# Fitting a minibinder to the sheet of Prp

An exposed β-sheet poses an awkward chemical problem: its greasy surfaces come mixed with groups that prefer water. At this site on Prp, the ribosomal processing cysteine protease from Erysipelotrichaceae, tyrosines and an isoleucine lie among lysines and arginines. A binder has to cover the rings and carbon chains while leaving hydroxyls and positive charges either solvated or paired.

The target sequence: MIYVYLNQKDRQIGSVKITGHADSTTETLDLVCAEVSAVSVGILNAIDTLCEGSCLIQMESGFVSIEVQSNSDTLQIILKTLVIQLETIINTNKKYIKMIRREV

The starting minibinder, 92 residues long: QEELEITVSLVPDDDPDDGPELFVFVDIIDEDGNKYTYVIKFVVNEDGTAVPGEIVDPMGSGPKPEVKNIKDLDPRVLNAARAAAEAWVAAQ

Predicted complex (target, then binder):
Amino acid sequence: MIYVYLNQKDRQIGSVKITGHADSTTETLDLVCAEVSAVSVGILNAIDTLCEGSCLIQMESGFVSIEVQSNSDTLQIILKTLVIQLETIINTNKKYIKMIRREV
Amino acid sequence: QEELEITVSLVPDDDPDDGPELFVFVDIIDEDGNKYTYVIKFVVNEDGTAVPGEIVDPMGSGPKPEVKNIKDLDPRVLNAARAAAEAWVAAQ
Repeated sequence: MIYVYLNQKDRQIGSVKITGHADSTTETLDLVCAEVSAVSVGILNAIDTLCEGSCLIQMESGFVSIEVQSNSDTLQIILKTLVIQLETIINTNKKYIKMIRREV
Repeated sequence: QEELEITVSLVPDDDPDDGPELFVFVDIIDEDGNKYTYVIKFVVNEDGTAVPGEIVDPMGSGPKPEVKNIKDLDPRVLNAARAAAEAWVAAQ
């Protein structure tokens, strides 16, 4: 199971954590893991290119952590785009990926 | 002995395709001021007990103890999570 943990306050994303996208045991779960990994890498590159230094970022096999340090409207659009892309994957893969949202 | 400031919050998930699950977020501030979170998934059994899974999901990019399994978790953190989960079940 892939978990997406989202901390937000007043519609602003404060952190995103994605886990479990390296633990594939079936072809279908392997495809979902690849989709999550591609989206995550793309968004991390967008943050680094468009909002350099705005986040503390950690990326390992099956683990992504994004923690906002210097917020901006541009960064929030990028992070909300990530959430929309992950929701798109979830809508057709509910057995393999789940989003847990917390208001902090 | 290190002092910890511990705050617990819960996100229930009652997906009809899965049994009831409870995501317990344990927010920690240590004596050095480092802030981090552990997420522990609990399964709520039919007898009203809440049982933690073995996997612990760390949140936050700052310094924190490297823990991925509940057996390696500070007992104070696990006990706070269990107490909150049990209280939540009792209130249902």

All structures and binding effects here are computed rather than measured. Each step edits the template, meaning the best design so far. Residues belong to the binder unless marked as the target's.

The starting model brings four binder strands to the site. F23 and F25 rest against target Y5 and I100, while V39, D57 and M59 also gather around target Y5. D13, D18 and E21 form salt bridges with target K98, and D27 pairs with target R102.

## Step 1: N79D

Q: Is N79D expected to increase the binder's affinity for the target?

A: Yes, an increase is expected. Position 79 lies in the first helix, where neither the amide nor the acid holds a steady contact with the target. Extra negative charge might suit a site rich in lysine and arginine, but the contacts do not explain the gain. N79D joins the template.

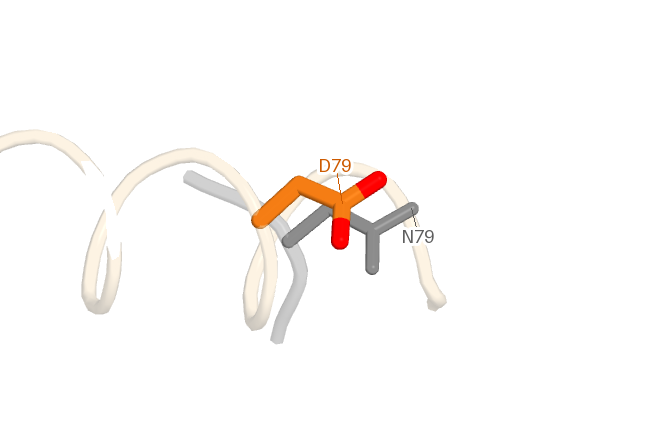
N79D, with the old side chain in gray and the new one in orange; target residues, blue in close-ups, are too distant to appear here. In every panel, a dashed line is a polar contact in that particular model; some don't hold up in repeat predictions, and the text doesn't count them.

## Step 2: S9D and M59I

Q: Is the variant with S9D and M59I predicted to bind less or more avidly than the template?

A: About equally. On strand 1, D9 replaces a hydrogen bond to target R102 with a salt bridge and packing. On strand 4, I59 stays against target Y5 and K17, reaches target F63 and makes a backbone hydrogen bond with that lysine. Meanwhile, K41 and P58 lose their hydrogen bonds to the target, and F23 leaves target Y5. Gains and losses may cancel, and neither edit is kept.

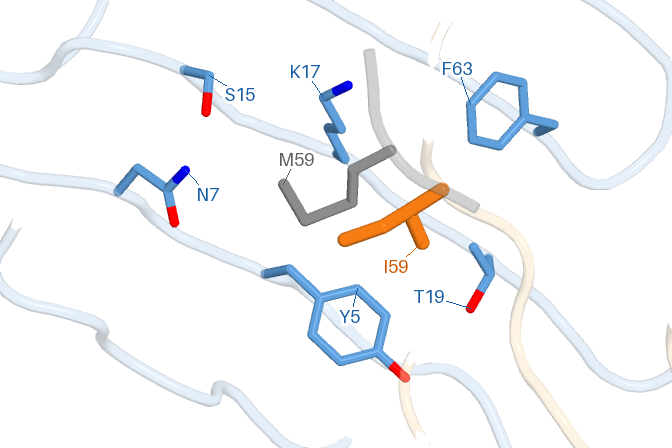
M59I among target residues including Y5, K17, T19 and F63.

## Step 3: M59F

Q: Is M59F a gain, a loss or neutral for predicted binding?

A: A loss. The ring touches target Y5 and K17 just as methionine does, but its neighbours rearrange. D57 gives up its hydrogen bond and packing with target Y5, and S61 comes away from target L56. New contacts from V56 and the D57 backbone apparently fail to compensate. In this template, the flexible methionine may be easier to accommodate, and it stays.

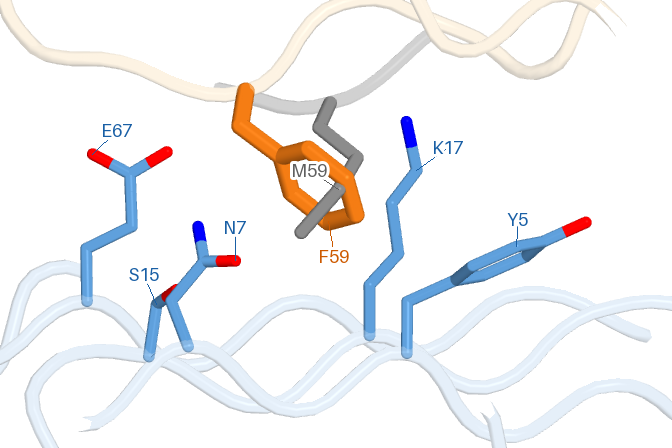
M59F with nearby target residues, including Y5, K17 and E67.

## Step 4: F25M and V39M

Q: How would you describe the modelled impact of F25M and V39M on binding?

A: Strongly negative, most likely. F25, on strand 2, lies against target Y5, I100 and R102, and V39 meets the same tyrosine from strand 3. With methionine at both positions, the binder cannot be placed reliably. Flexible chains may lack the shape that a flat ring and a compact branch provide, though neither edit can be blamed alone. Both are dropped.

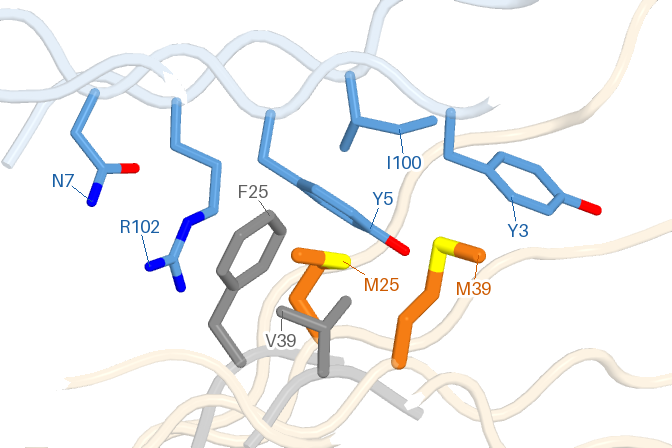
F25M and V39M near target Y3, Y5, I100 and R102.

## Step 5: S61T

Q: S61T: keep or toss?

A: Toss; predicted binding worsens. The loop serine touches target L56 and hydrogen-bonds to target E67 through both backbone and side chain. Threonine loses those bonds and only grazes the leucine, while F23 and D57 disengage from target Y5. Since the hydroxyl survives the edit, the added methyl group may be changing how the loop sits.

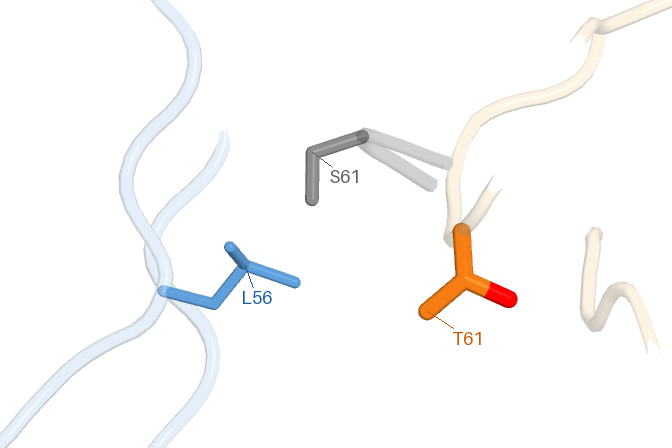
S61T beside target L56, with the old binder overlaid on the new pose.

## Step 6: D18V and F25L

Q: Are D18V and F25L expected to increase affinity?

A: No; a large decrease is expected. Valine cannot keep the salt bridge from loop residue D18 to target K98. L25 still meets target I100 and R102 but no longer reaches target Y5. The binder shifts, and E21 also loses its bridge to target K98. Both the missing charge and the missing ring could contribute, and the template is unchanged.

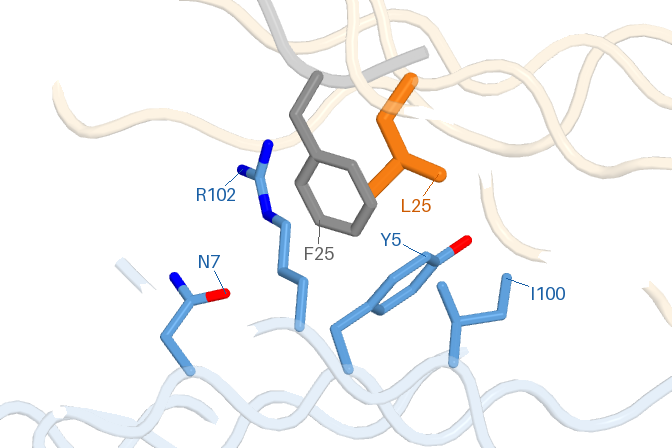
F25L facing target Y5, N7, I100 and R102.

## Step 7: V11E and G60N

Q: With V11E and G60N, is the binder predicted to bind less or more avidly?

A: Far less avidly. In the template, V11 on strand 1 nestles against target I100 and R102, and loop residue G60 makes a backbone hydrogen bond to target E67. The variant yields no trustworthy pose. Burying an acid beside isoleucine could be costly, or the loop may need glycine's freedom to bend. Neither edit goes forward.

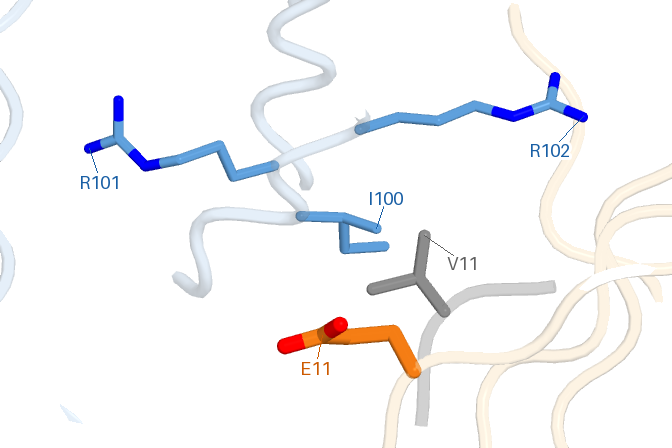
V11E alongside target I100, R101 and R102.

## Step 8: K41I

Q: Does K41I count as a gain, a loss or neutral in computed binding?

A: A large loss. On strand 3, lysine's hydrogen bond to target Y3 gives way to nonpolar contact with the same residue. D57 also loses its hold on target Y5, and P58 its backbone bond to target K17. The new packing seems a poor substitute for these interactions, so K41 stays.

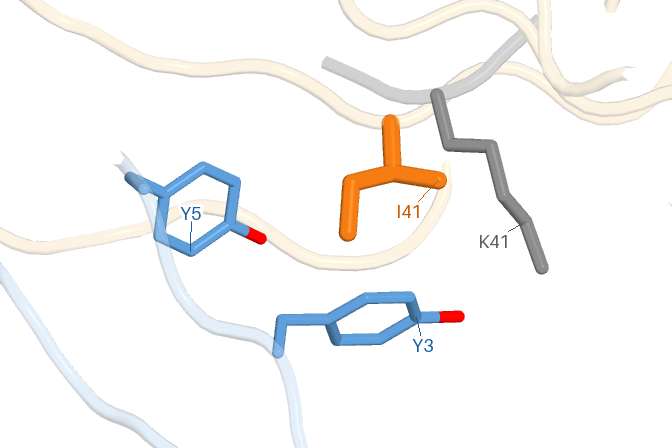
K41I next to target Y3 and Y5.

## Step 9: F25E

Q: What impact is F25E predicted to have on binding?

A: A severely negative one, most likely. A carboxylate replaces the ring that spans target Y5, I100 and R102, and no dependable pose emerges. Glutamate could in principle pair with the arginine, but it probably cannot replace a broad nonpolar face. The edit is discarded.

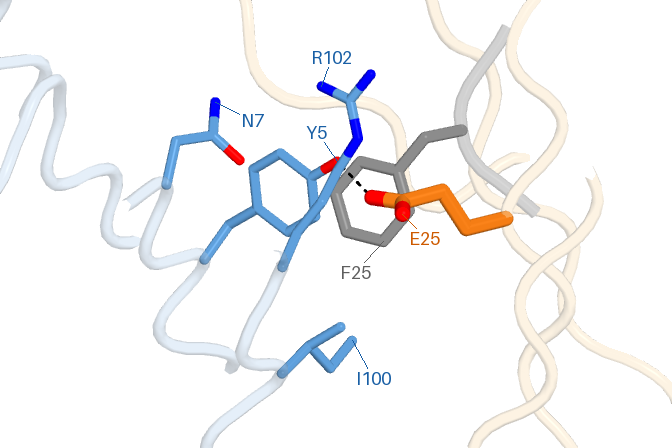
F25E with target Y5, N7, I100 and R102.

## Step 10: P58N

Q: P58N: keep or toss?

A: Keep; predicted binding improves. This strand 4 position loses its backbone hydrogen bond to target K17, and asparagine makes no lasting contact of its own. Its neighbours do more, however: V56 meets target Y3, D57 hydrogen-bonds to target T19, and M59 reaches target F63. Removing proline's constraint may let the strand settle, outweighing some lost contacts with target K98 and Y5. The template now carries N79D and P58N.

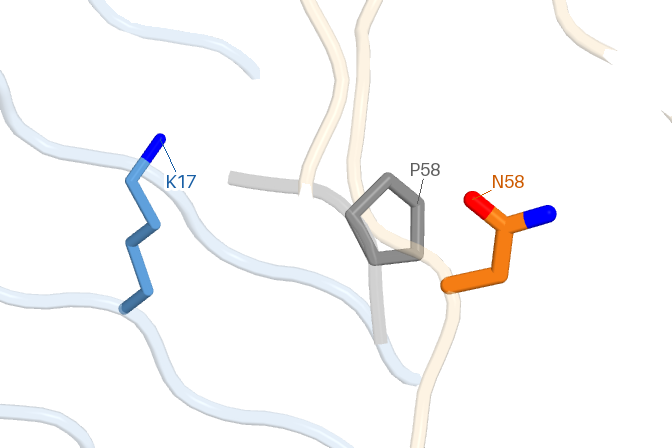
P58N near target K17.

## Step 11: F25Y

Q: Is F25Y expected to raise affinity?

A: No; a steep drop is expected. Tyrosine touches target Y5, I100 and R102, as phenylalanine does, so the contacts do not account for the result. The added hydroxyl may be crowded, or shielded from water without a partner. F25 stays.

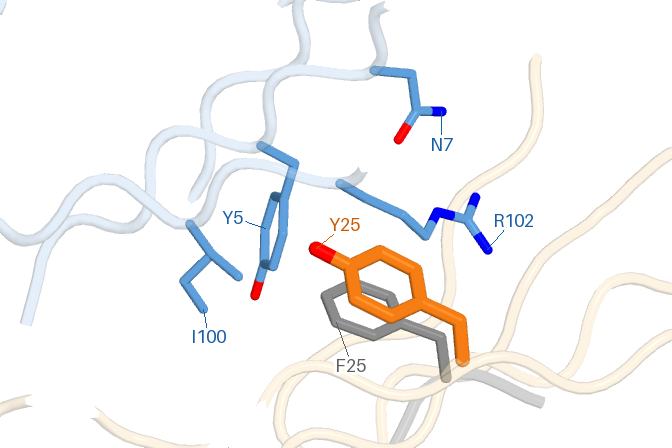
F25Y opposite target Y5, N7, I100 and R102.

## Step 12: S9W and V56I

Q: Should we expect the variant with S9W and V56I to bind less or more avidly?

A: Much less avidly, by prediction. W9 trades serine's hydrogen bond to target R102 for packing along target R102, E103 and V104. On strand 4, I56 keeps valine's contact with target Y3. The lost bond or the added bulk at either position could be responsible. Both edits are set aside.

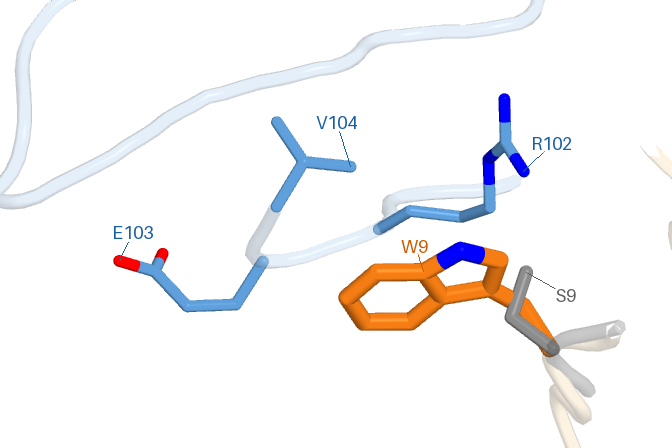
S9W beside target R102, E103 and V104.

## Step 13: D13Y and M59F

Q: Are D13Y and M59F together a gain, a loss or neutral for modelled binding?

A: A gain. On strand 1, Y13 exchanges a salt bridge to target K98 for packing against target K98 and I100, and E21 recovers its bridge to that lysine. This plausibly suits lysine's two parts, with a ring for the carbon chain and an acid for the charged tip.

F59 retains contact with target Y5, K17 and F63, though not target T19. M59F alone is unfavorable in step 3, so either D13Y outweighs it or the strand containing N58 accepts the ring better. The pair cannot tell us which, and both edits enter the template.

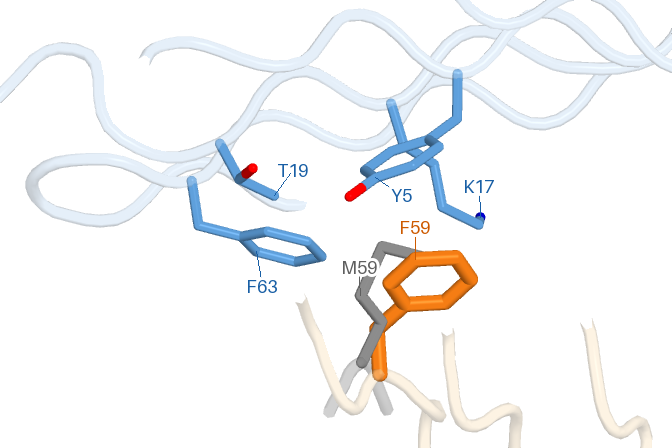
M59F with target Y5, K17, T19 and F63.

## Step 14: V39Y

Q: How would you describe the computed effect of V39Y on binding?

A: Very negative, most likely. Tyrosine keeps valine's contact with target Y5, and F59 even gains one with target T19, so the contacts offer no clear cause. A large ring may crowd the residues already gathered around the target's tyrosine. V39 is retained.

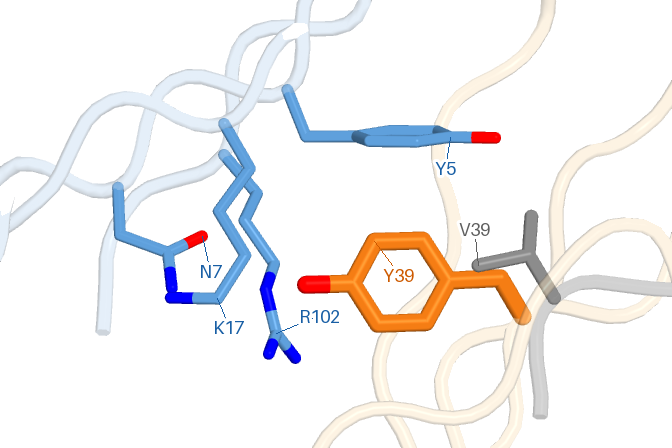
V39Y near target Y5, N7, K17 and R102.

## Step 15: I55V

Q: I55V: keep or toss?

A: Toss; binding is predicted to weaken. Neither residue steadily touches the target, leaving no direct explanation. The extra carbon of isoleucine might help support strand 4 from within the binder.

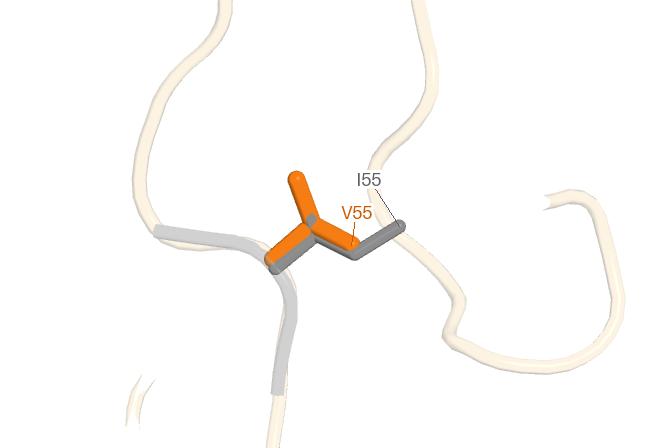
I55V, with no target residue near enough to draw.

## Step 16: V11I

Q: Is V11I expected to increase affinity?

A: No; essentially no change is expected. Isoleucine preserves the contacts with target I100 and R102, although Y13 slips off target I100. The position seems to tolerate a slightly larger branched side chain without profiting from it. The template keeps V11.

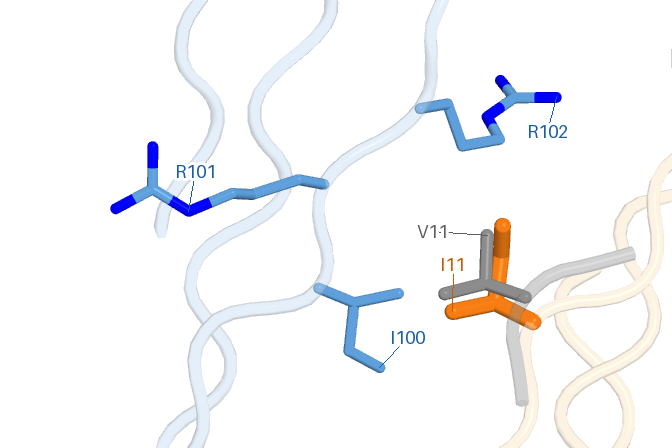
V11I alongside target I100, R101 and R102.

## Step 17: T7S and V51E

Q: Is the variant with T7S and V51E predicted to bind less or more avidly?

A: About as avidly as the template. Position 7 on strand 1 and position 51 on strand 4 have no persistent target contact before or after, which fits the neutral result. Neither edit is adopted.

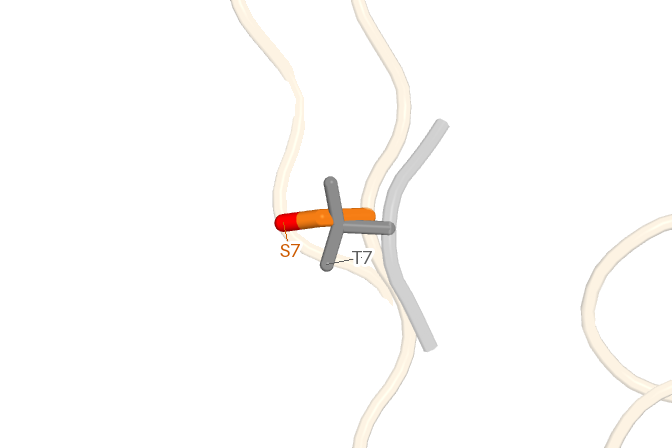
T7S, with no target residue close enough to show.

## What Prp wants from a binder

The best design carries D13Y, P58N, M59F and N79D. Its predicted binding is far better than that of the starting design, and its interface is modelled with confidence.

Its sequence: QEELEITVSLVPYDDPDDGPELFVFVDIIDEDGNKYTYVIKFVVNEDGTAVPGEIVDNFGSGPKPEVKNIKDLDPRVLDAARAAAEAWVAAQ

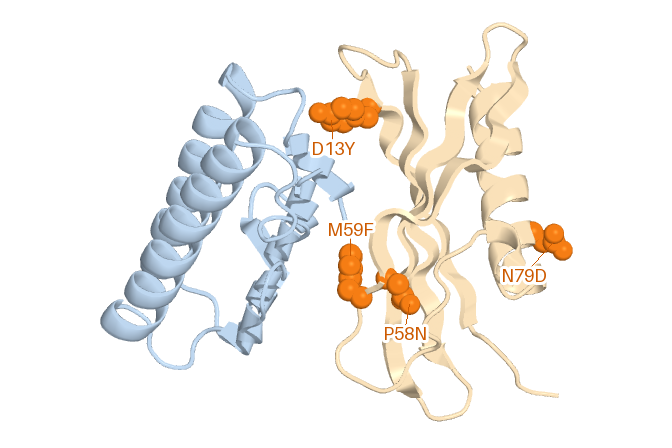
The final complex, with the target in pale blue, the binder in pale orange and side chains that differ from the start as orange spheres.

The predictions favor a closely fitted nonpolar center. Phenylalanine at 25 spans target Y5, I100 and R102, and every variant replacing it fares far worse, even when only a hydroxyl is added. F23 covers target Y3 and I100. Compact branched residues complete the patch: valine or isoleucine at 11 against target I100, V39 against target Y5, and V56 against target Y3.

Around that center, the favored design gives polar groups partners. S9 and D27 engage target R102, while D15 and E21 pair with target K98 and Y13 lies against it. D57 hydrogen-bonds to target Y5 and T19, and losing its hold on that tyrosine repeatedly accompanies weaker predicted binding. Asparagine is preferred to proline at 58. F59 covers target Y5, K17 and F63, but is supported only in the company of Y13 and N58.

The predictions argue against tyrosine at 39, isoleucine at 41 and threonine at 61. Less directly, because the edits come in pairs, they also discourage bulk at 9 and an acid at 11. Away from the contacts, they favor keeping I55 and placing aspartate at 79. Overall, they favor a snug fit over the target's tyrosines and isoleucine, with acids placed around it to meet the positive charges.